User: The target is a bacterial ABM domain-containing protein. Its site runs from helices through a loop onto a strand, mixing greasy side chains with charges and backbone groups. How can a helical minibinder cover the greasy parts while satisfying the polar ones?

The target sequence: MVTKGLYVAFEAKPGLEGAVADFLKAGLSIVNKERDTTAWFALEMGPAKFGIFDVFEKEDGRDFHLNGDLAKLLFSRADELFSSPPVVQKLDVIASKLP

The starting binder: RPTLEEALRGKDAAEQLNVLIDAMEEAQDLSRMSDEELRSYAAVFRRVAAQPARTLDQIALRSGSRLMVRALEAELRERAARRGGGPAR

Here is the predicted structure of the unmutated complex.
């Protein structure tokens, strides 16, 4: 049962929308190795707007994800790819339905 | 609650990156920060961004810090423009 969530939103610099989308698609192979990341979604949220929403059974899994390779790679390219700092929200999950 | 500088002191790049992420969560709405707070945050992250970066943790920290500085300074410039751009007739 998931109890913790993470929402990250960011805007691509003009002309870098494809690079951001490609980065997010490539990130799936990294996050698939994260045993404690229960579900992970890379999102298009409008023109140049992208997000990641993910859920975890416990706070430990969220902490591991935030210190994981995907998060580090995202931040390593943030200055290059994003027009503004990512919005980051740590969430409590109050209801969920998963397969 | 520690200041941003206190929160960063004595920490490695991975730990400082966590501090940056927490700061991003707190600074989602820059309109809630005073000019003094904006300048203080920008000064701290500018010093962080000036550190050498060789590891992935250090590169991530530098990149995120640079982006934060740009956003904080842009907000300060916007506020200054609003004050200096008052109506002239």
């Amino acid at each position: 049962m998931v109890t913790k969530g993470l929402y990250v939103a960011f805007e691509a610099k003009p002309g870098l929308e494809g690079a951001v989308a490609d980065f997010l698609k490539a990130g799936l192979s990294i996050v698939n190795k994260e045993r404690d990341t229960t579900a992970w979604f890379a999102l298009e949220m409008g023109p140049a707007k992208f997000g990641i929403f993910d859920v975890f059974e416990k706070e430990d899994g969220r902490d591991f994800h935030l210190n994981g390779d995907l998060a580090k790679l995202l931040f390593s390219r943030a200055d290059e790819l994003f027009s503004s700092p990512p919005v980051v929200q740590k969430l409590d999950v109050i209801a969920s339905k998963l397969p | 609650r520690p200041t941003l500088e206190e929160a960063l002191r004595g920490k490695d790049a991975a730990e400082q990156l966590n501090v940056l992420i927490d700061a991003m969560e707190e600074a989602q709405d820059l309109s809630r920060m005073s000019d003094e707070e904006l300048r203080s945050y920008a000064a701290v992250f500018r010093r962080v961004a000036a550190q050498p970066a060789r590891t992935l943790d250090q590169i991530a920290l530098r990149s995120g810090s640079r982006l934060m500085v740009r956003a904080l300074e842009a907000e300060l410039r916007e506020r200054a423009a609003r004050r200096g751009g008052g109506p002239a007739r």

Reply: It does so mainly with side chains from its second and fourth helices. All structures and outcomes here are computed predictions, untested by experiment.

User: Binder L56 rests against the target's K72 and L73. Is predicted binding weaker or stronger with L56E?

Reply: Weaker. The glutamate gives up that packing and sits near the target's D69, so lost nonpolar contact and repulsion between acids probably both contribute. The starting binder remains the best design so far.

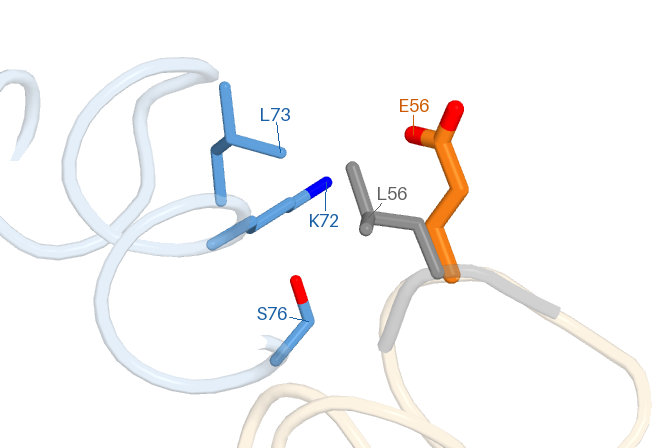
Binder L56E near target K72, L73 and S76, with the old side chain gray, the new one orange and target residues blue. In every panel, a dashed line is a polar contact in that particular model; some don't hold up in repeat predictions, and the text doesn't count them.

User: Binder L17 lies on the target's F75. What's the likely effect of L17Y?

Reply: Likely a large loss in binding. Tyrosine touches target K72 and F75 and hydrogen-bonds to the backbone of target A71. However, binder S63 loses two backbone hydrogen bonds and binder L56 leaves target L73, suggesting that the ring pushes the fourth helix out of place.

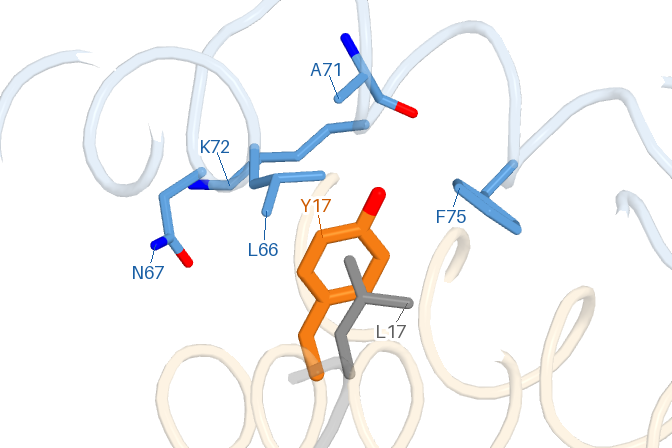
Binder L17Y with target L66, N67, A71, K72 and F75.

User: Binder L67 contacts target A78, S84 and P85. How would you categorise L67M?

Reply: Affinity-reducing, in the prediction. Methionine keeps those neighbours and adds target D79 and F82, so the contacts don't explain the loss. Its more flexible chain may cost more to hold still.

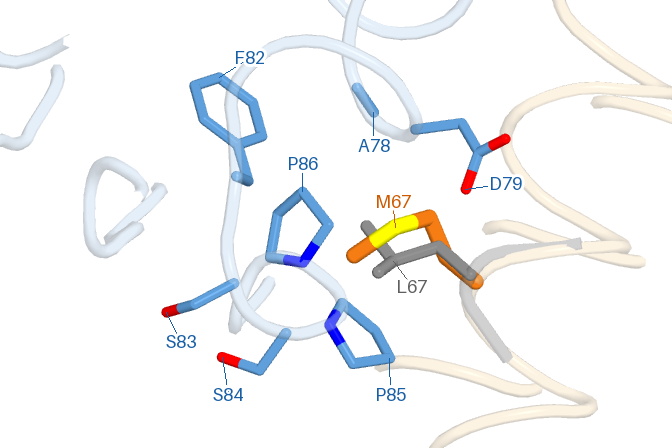
Binder L67M with target A78, D79 and F82 through P86.

User: Binder S63 hydrogen-bonds to the backbone of target F75, S76, A78 and D79, while binder A71 touches target P85. Could S63L/A71N cost the binder some grip?

Reply: Yes, the predicted grip loosens sharply, and no reliable bound arrangement emerges. Leucine cannot make serine's side-chain hydrogen bonds and needs more room, which is a plausible cause, but this variant cannot separate it from the asparagine's effect.

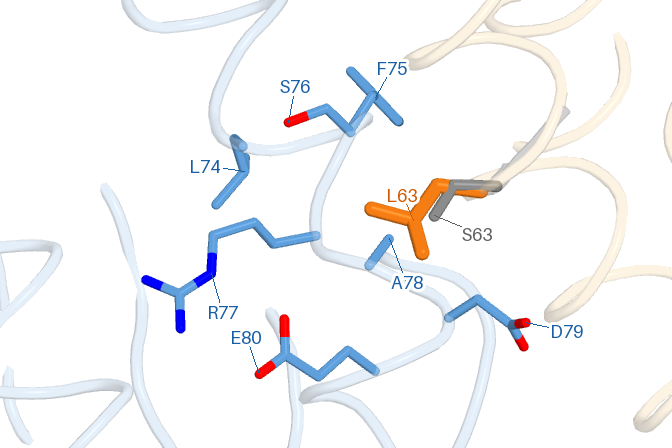
Binder S63L, with the variant laid onto the earlier design's pose, beside target L74 through E80.

User: Binder I59 leans on the target's S76. What does I59L do to binding?

Reply: It is predicted to weaken binding. Leucine only grazes that serine, though so small a difference in contact is not a convincing explanation by itself.

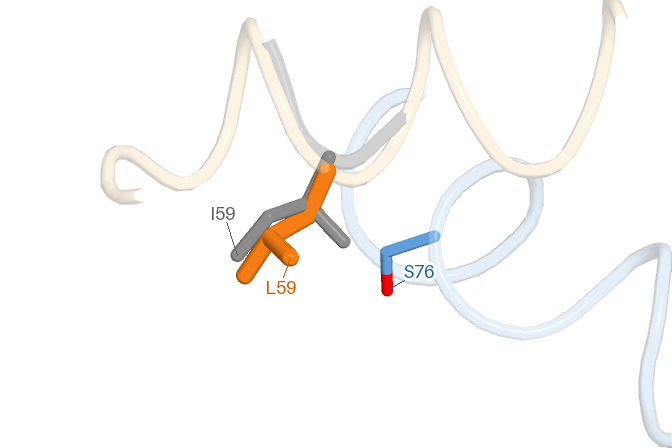
Binder I59L beside target S76.

User: Binder A71 meets only the target's P85. Weaker or stronger with A71Y?

Reply: Stronger, as modelled. Tyrosine covers target S84 as well as P85, and aromatic rings often stack well against proline. That seems to outweigh a lost salt bridge between binder D22 and target K90. This variant becomes the best design so far, and the following changes build on it.

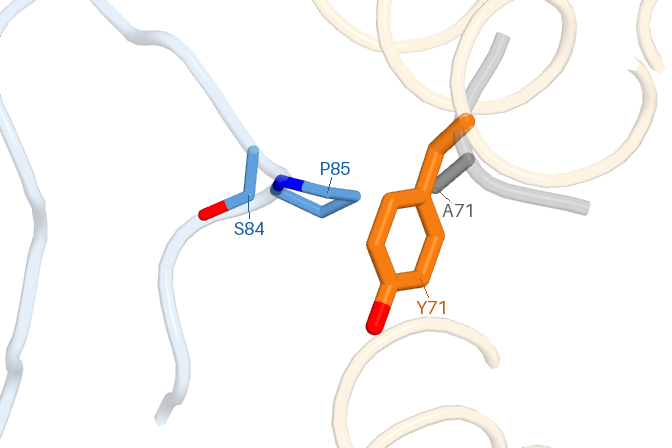
Binder A71Y beside target S84 and P85.

User: Binder A60 sits against target K72, F75 and S76, and binder L67 against target A78, D79, S84 and P85. What would you expect from A60H/L67H?

Reply: Likely a large loss in binding, with no dependable placement on the target. Histidine might crowd the space alanine occupies, or be too polar to replace leucine. Either change, or both, could be responsible.

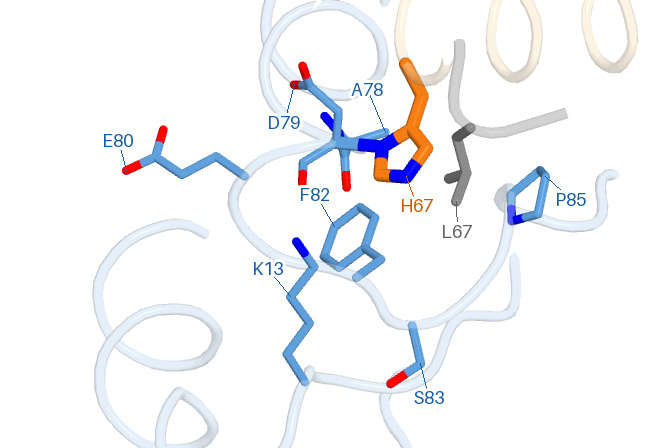
Binder L67H among target K13, A78, D79, E80, F82, S83 and P85.

User: Binder I59 still touches target S76. Is I59T affinity-enhancing, affinity-reducing or affinity-neutral?

Reply: It is predicted to be affinity-neutral. Threonine keeps the contact despite being smaller and more polar, so a large greasy group seems unnecessary here. The change is not carried forward.

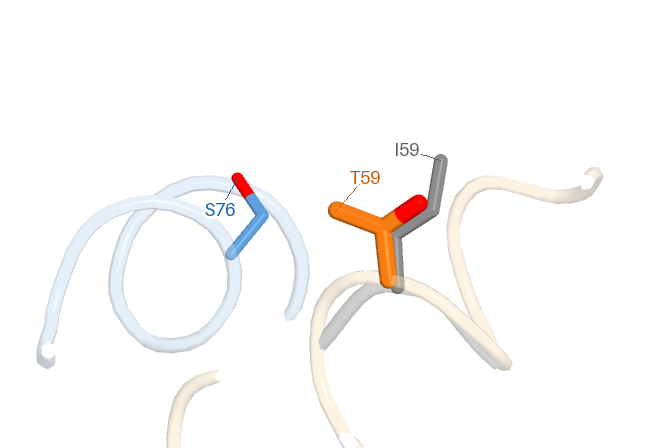
Binder I59T beside target S76.

User: Binder Y71 covers target S84 and P85. Could Y71R loosen the hold?

Reply: Yes, the computed hold is much looser. Arginine touches only P85, and binder I21 loses contact with target V88. A flexible, charged chain with no acidic partner is probably a poor substitute for a ring on this loop.

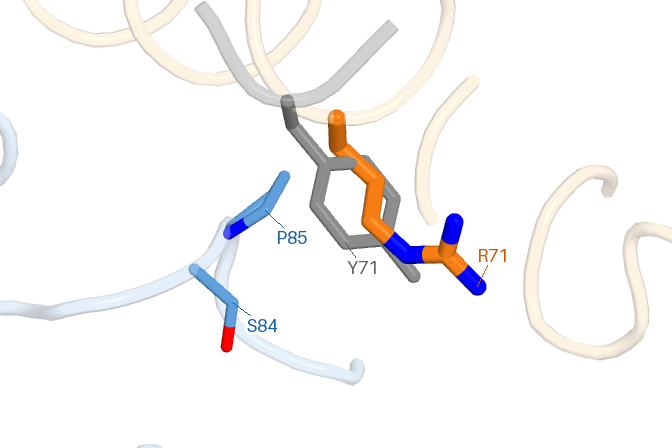
Binder Y71R beside target S84 and P85.

User: Binder A14 has no lasting contact with the target. What does A14E do?

Reply: Nothing notable; predicted binding holds steady, and alanine stays. Glutamate does reach target N67 and forms a salt bridge with target K72. At the edge of an interface, such a pair may only repay the cost of giving up water.

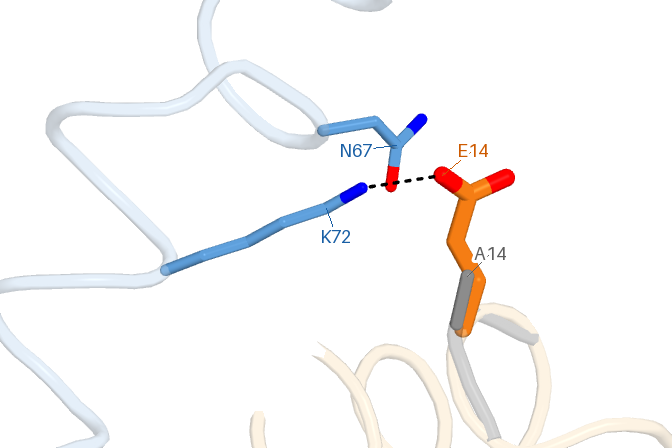
Binder A14E with target N67 and K72.

User: Binder M68 rests on the target's P85. Is the binder weaker or stronger with M68V?

Reply: Its predicted binding is weaker. Valine still touches the proline, so the contacts leave the cause open. It is shorter and less suited to helices than methionine, and either could matter.

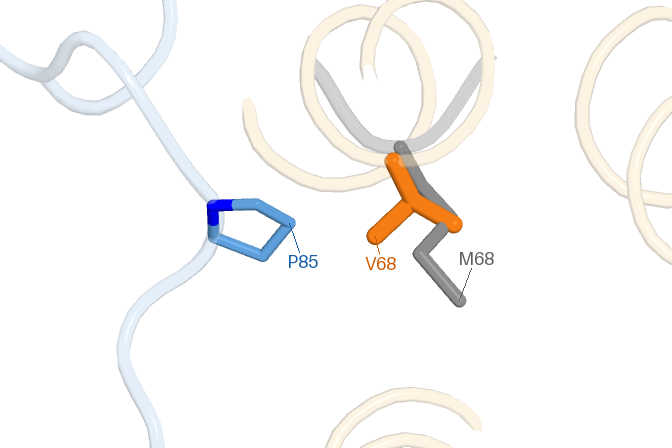
Binder M68V beside target P85.

User: Binder L56 still meets target K72 and L73. What's the likely effect of L56E now that the binder carries Y71?

Reply: Likely a loss in binding, as before. Glutamate again trades the packing for a position near the target's acidic D69. The tyrosine, at the other end of the helix, apparently does nothing to relieve that mismatch.

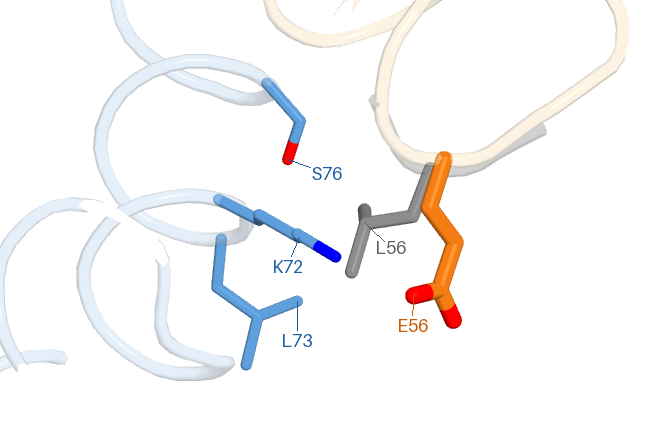
Binder L56E in the Y71 design, near target K72, L73 and S76.

User: Back to binder I59 and its contact with target S76. Which category does I59E fall into?

Reply: Affinity-neutral, by prediction, so isoleucine stays for now. Glutamate hardly reaches the serine and seems to pay nothing for it. The contact therefore looks dispensable, which leaves the earlier loss with leucine unexplained.

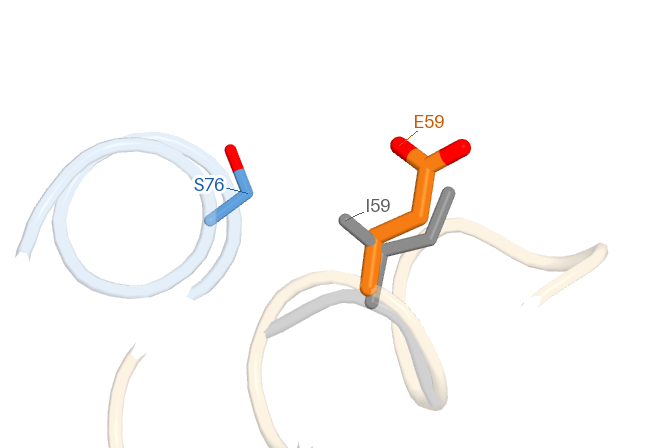
Binder I59E beside target S76.

User: Binder E25 now just brushes target V88 and Q89, and binder R66 lies against target D79. Could E25W/R66K cost some grip?

Reply: No, the modelled grip stays about as before, and neither change is kept. Tryptophan settles on target V87 and Q89, while lysine preserves the D79 contact and the positive charge. Both may be harmless, or their effects may cancel.

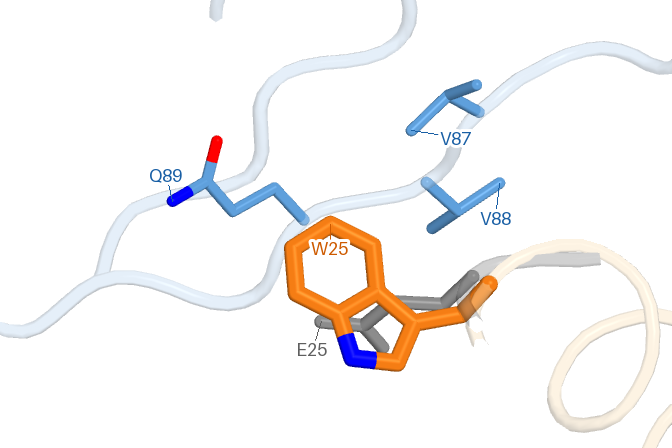
Binder E25W with target V87, V88 and Q89.

User: With binder E25 making only that glancing contact with target V88 and Q89, what does E25Q do?

Reply: It strengthens predicted binding. Glutamine hydrogen-bonds to the backbone of target P86 and V88 and lies against V87 and V88. Its amide can donate hydrogen bonds as well as accept them, which a charged glutamate cannot, and that probably suits the strand's exposed backbone. The best design so far now carries E25Q/A71Y.

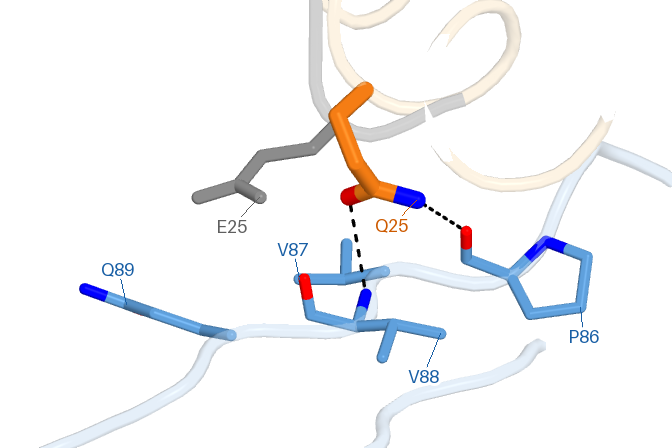
Binder E25Q with target P86, V87, V88 and Q89.

User: Binder Q25 has those backbone bonds to target P86 and V88, plus packing on V87 and V88. Weaker or stronger with Q25V?

Reply: Weaker, in the prediction. Valine keeps only the packing against V88. Binder Q28 picks up a hydrogen bond to that target residue's backbone, but it seems not to make up for the missing amide.

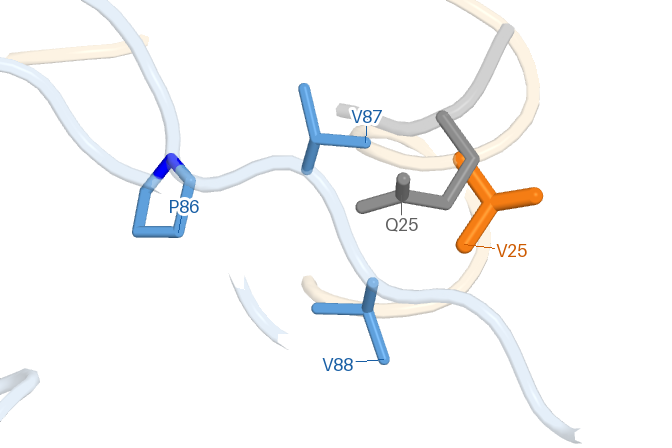
Binder Q25V with target P86, V87 and V88.

User: The binder's own A88, in its tail loop, makes no regular contact with the target. What's the likely effect of A88P?

Reply: Likely no real change in binding. Proline makes no lasting contact either, and stiffening a tail away from the interface probably matters little. Alanine is retained.

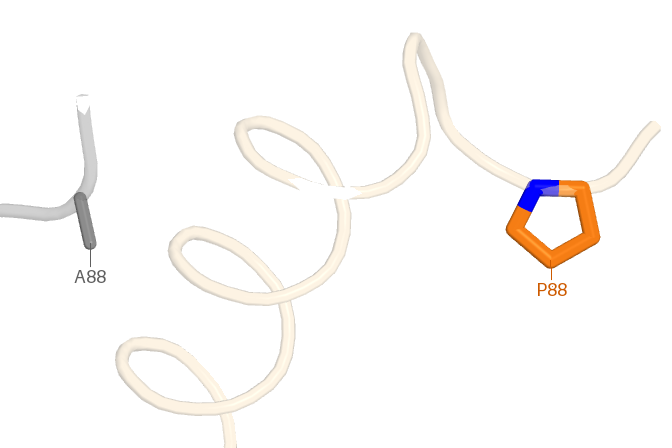
Binder A88P, with the old binder laid onto the new pose and no target residue close enough to draw.

User: Binder N18 hydrogen-bonds to target N67, and binder I59 touches target S76. How would you categorise N18Q/I59E?

Reply: Affinity-enhancing, as computed, and both changes join the best design so far. The longer glutamine keeps the N67 bond, packs against that residue and reaches the backbone of target L66. Binder Q28 also gains a bond to the backbone of target P86. E59 only skims target S76, and I59E alone was neutral in an earlier design, so N18Q is the likelier source of the gain.

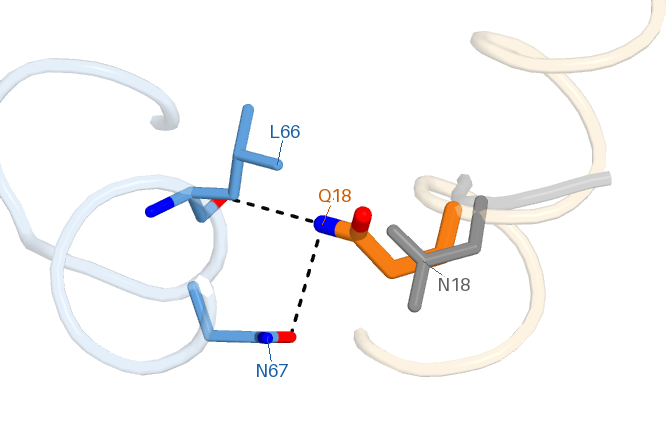
Binder N18Q with target L66 and N67.

User: Binder Q18 bonds to target N67 and the backbone of target L66. Could Q18L cost the binder some of its grip?

Reply: Yes, the predicted grip loosens, so glutamine stays. Leucine is similar in size but loses both hydrogen bonds and scarcely contacts N67. This spot appears to need a polar tip.

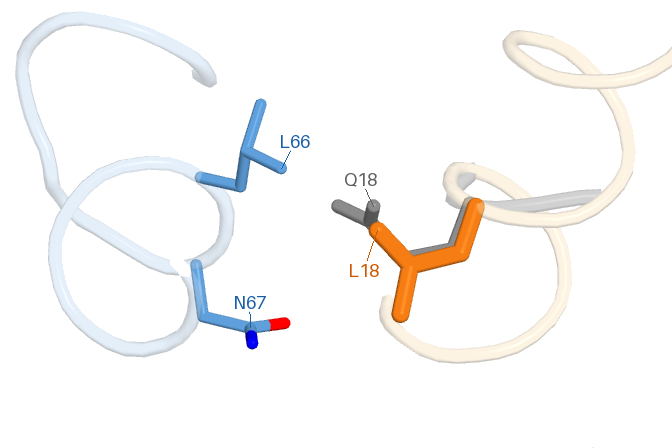
Binder Q18L with target L66 and N67.

User: Which design is best overall?

Reply: The one with N18Q/E25Q/I59E/A71Y. Its predicted binding is far better than the starting binder's, and its modelled interface is a confident one.

Its sequence: RPTLEEALRGKDAAEQLQVLIDAMQEAQDLSRMSDEELRSYAAVFRRVAAQPARTLDQEALRSGSRLMVRYLEAELRERAARRGGGPAR

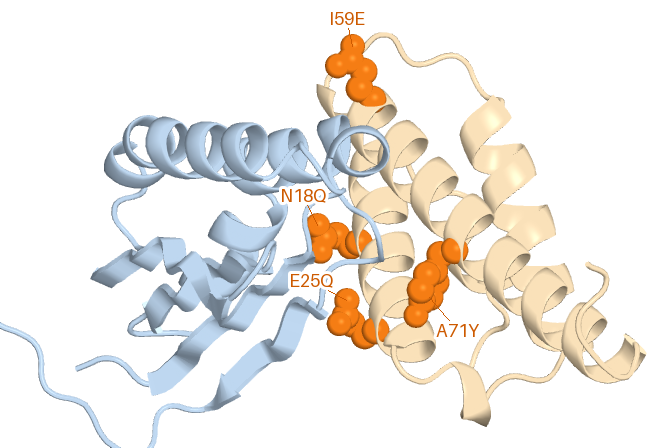
The whole final complex, with the target pale blue, the binder pale orange and side chains that differ from the start as orange spheres.

User: So what does this target want from a binder?

Reply: The predictions favor a nonpolar centre flanked by well-placed hydrogen bonds. Binder L17, I21, M24 and A60 surround the target's F75, and L56 covers target K72 and L73. Along the target loop around P85, they favor leucine at binder position 67, methionine at 68 and tyrosine at 71. I21 and M24 were never varied, and A60 only in a pair, so their roles are inferred from contacts.

For the polar groups, the predictions favor glutamine at binder position 18, reaching target L66 and N67, and at 25, meeting the backbone of target P86 and V88. Binder Q28 adds backbone bonds nearby, and the small S63 bonds to the target backbone around S76. Binder D57 and R70 form salt bridges with target K72 and D79. None of those last four was changed alone.

The predictions argue against glutamate at binder position 56, tyrosine at 17, methionine at 67, valine at 68, arginine at 71, and swapping either of the glutamines at 18 and 25 for an aliphatic side chain. The pairs S63L/A71N and A60H/L67H are also best avoided. Position 59 tolerates threonine or glutamate, though not leucine, and neither an extra salt bridge from position 14 nor a proline in the tail brings a predicted gain.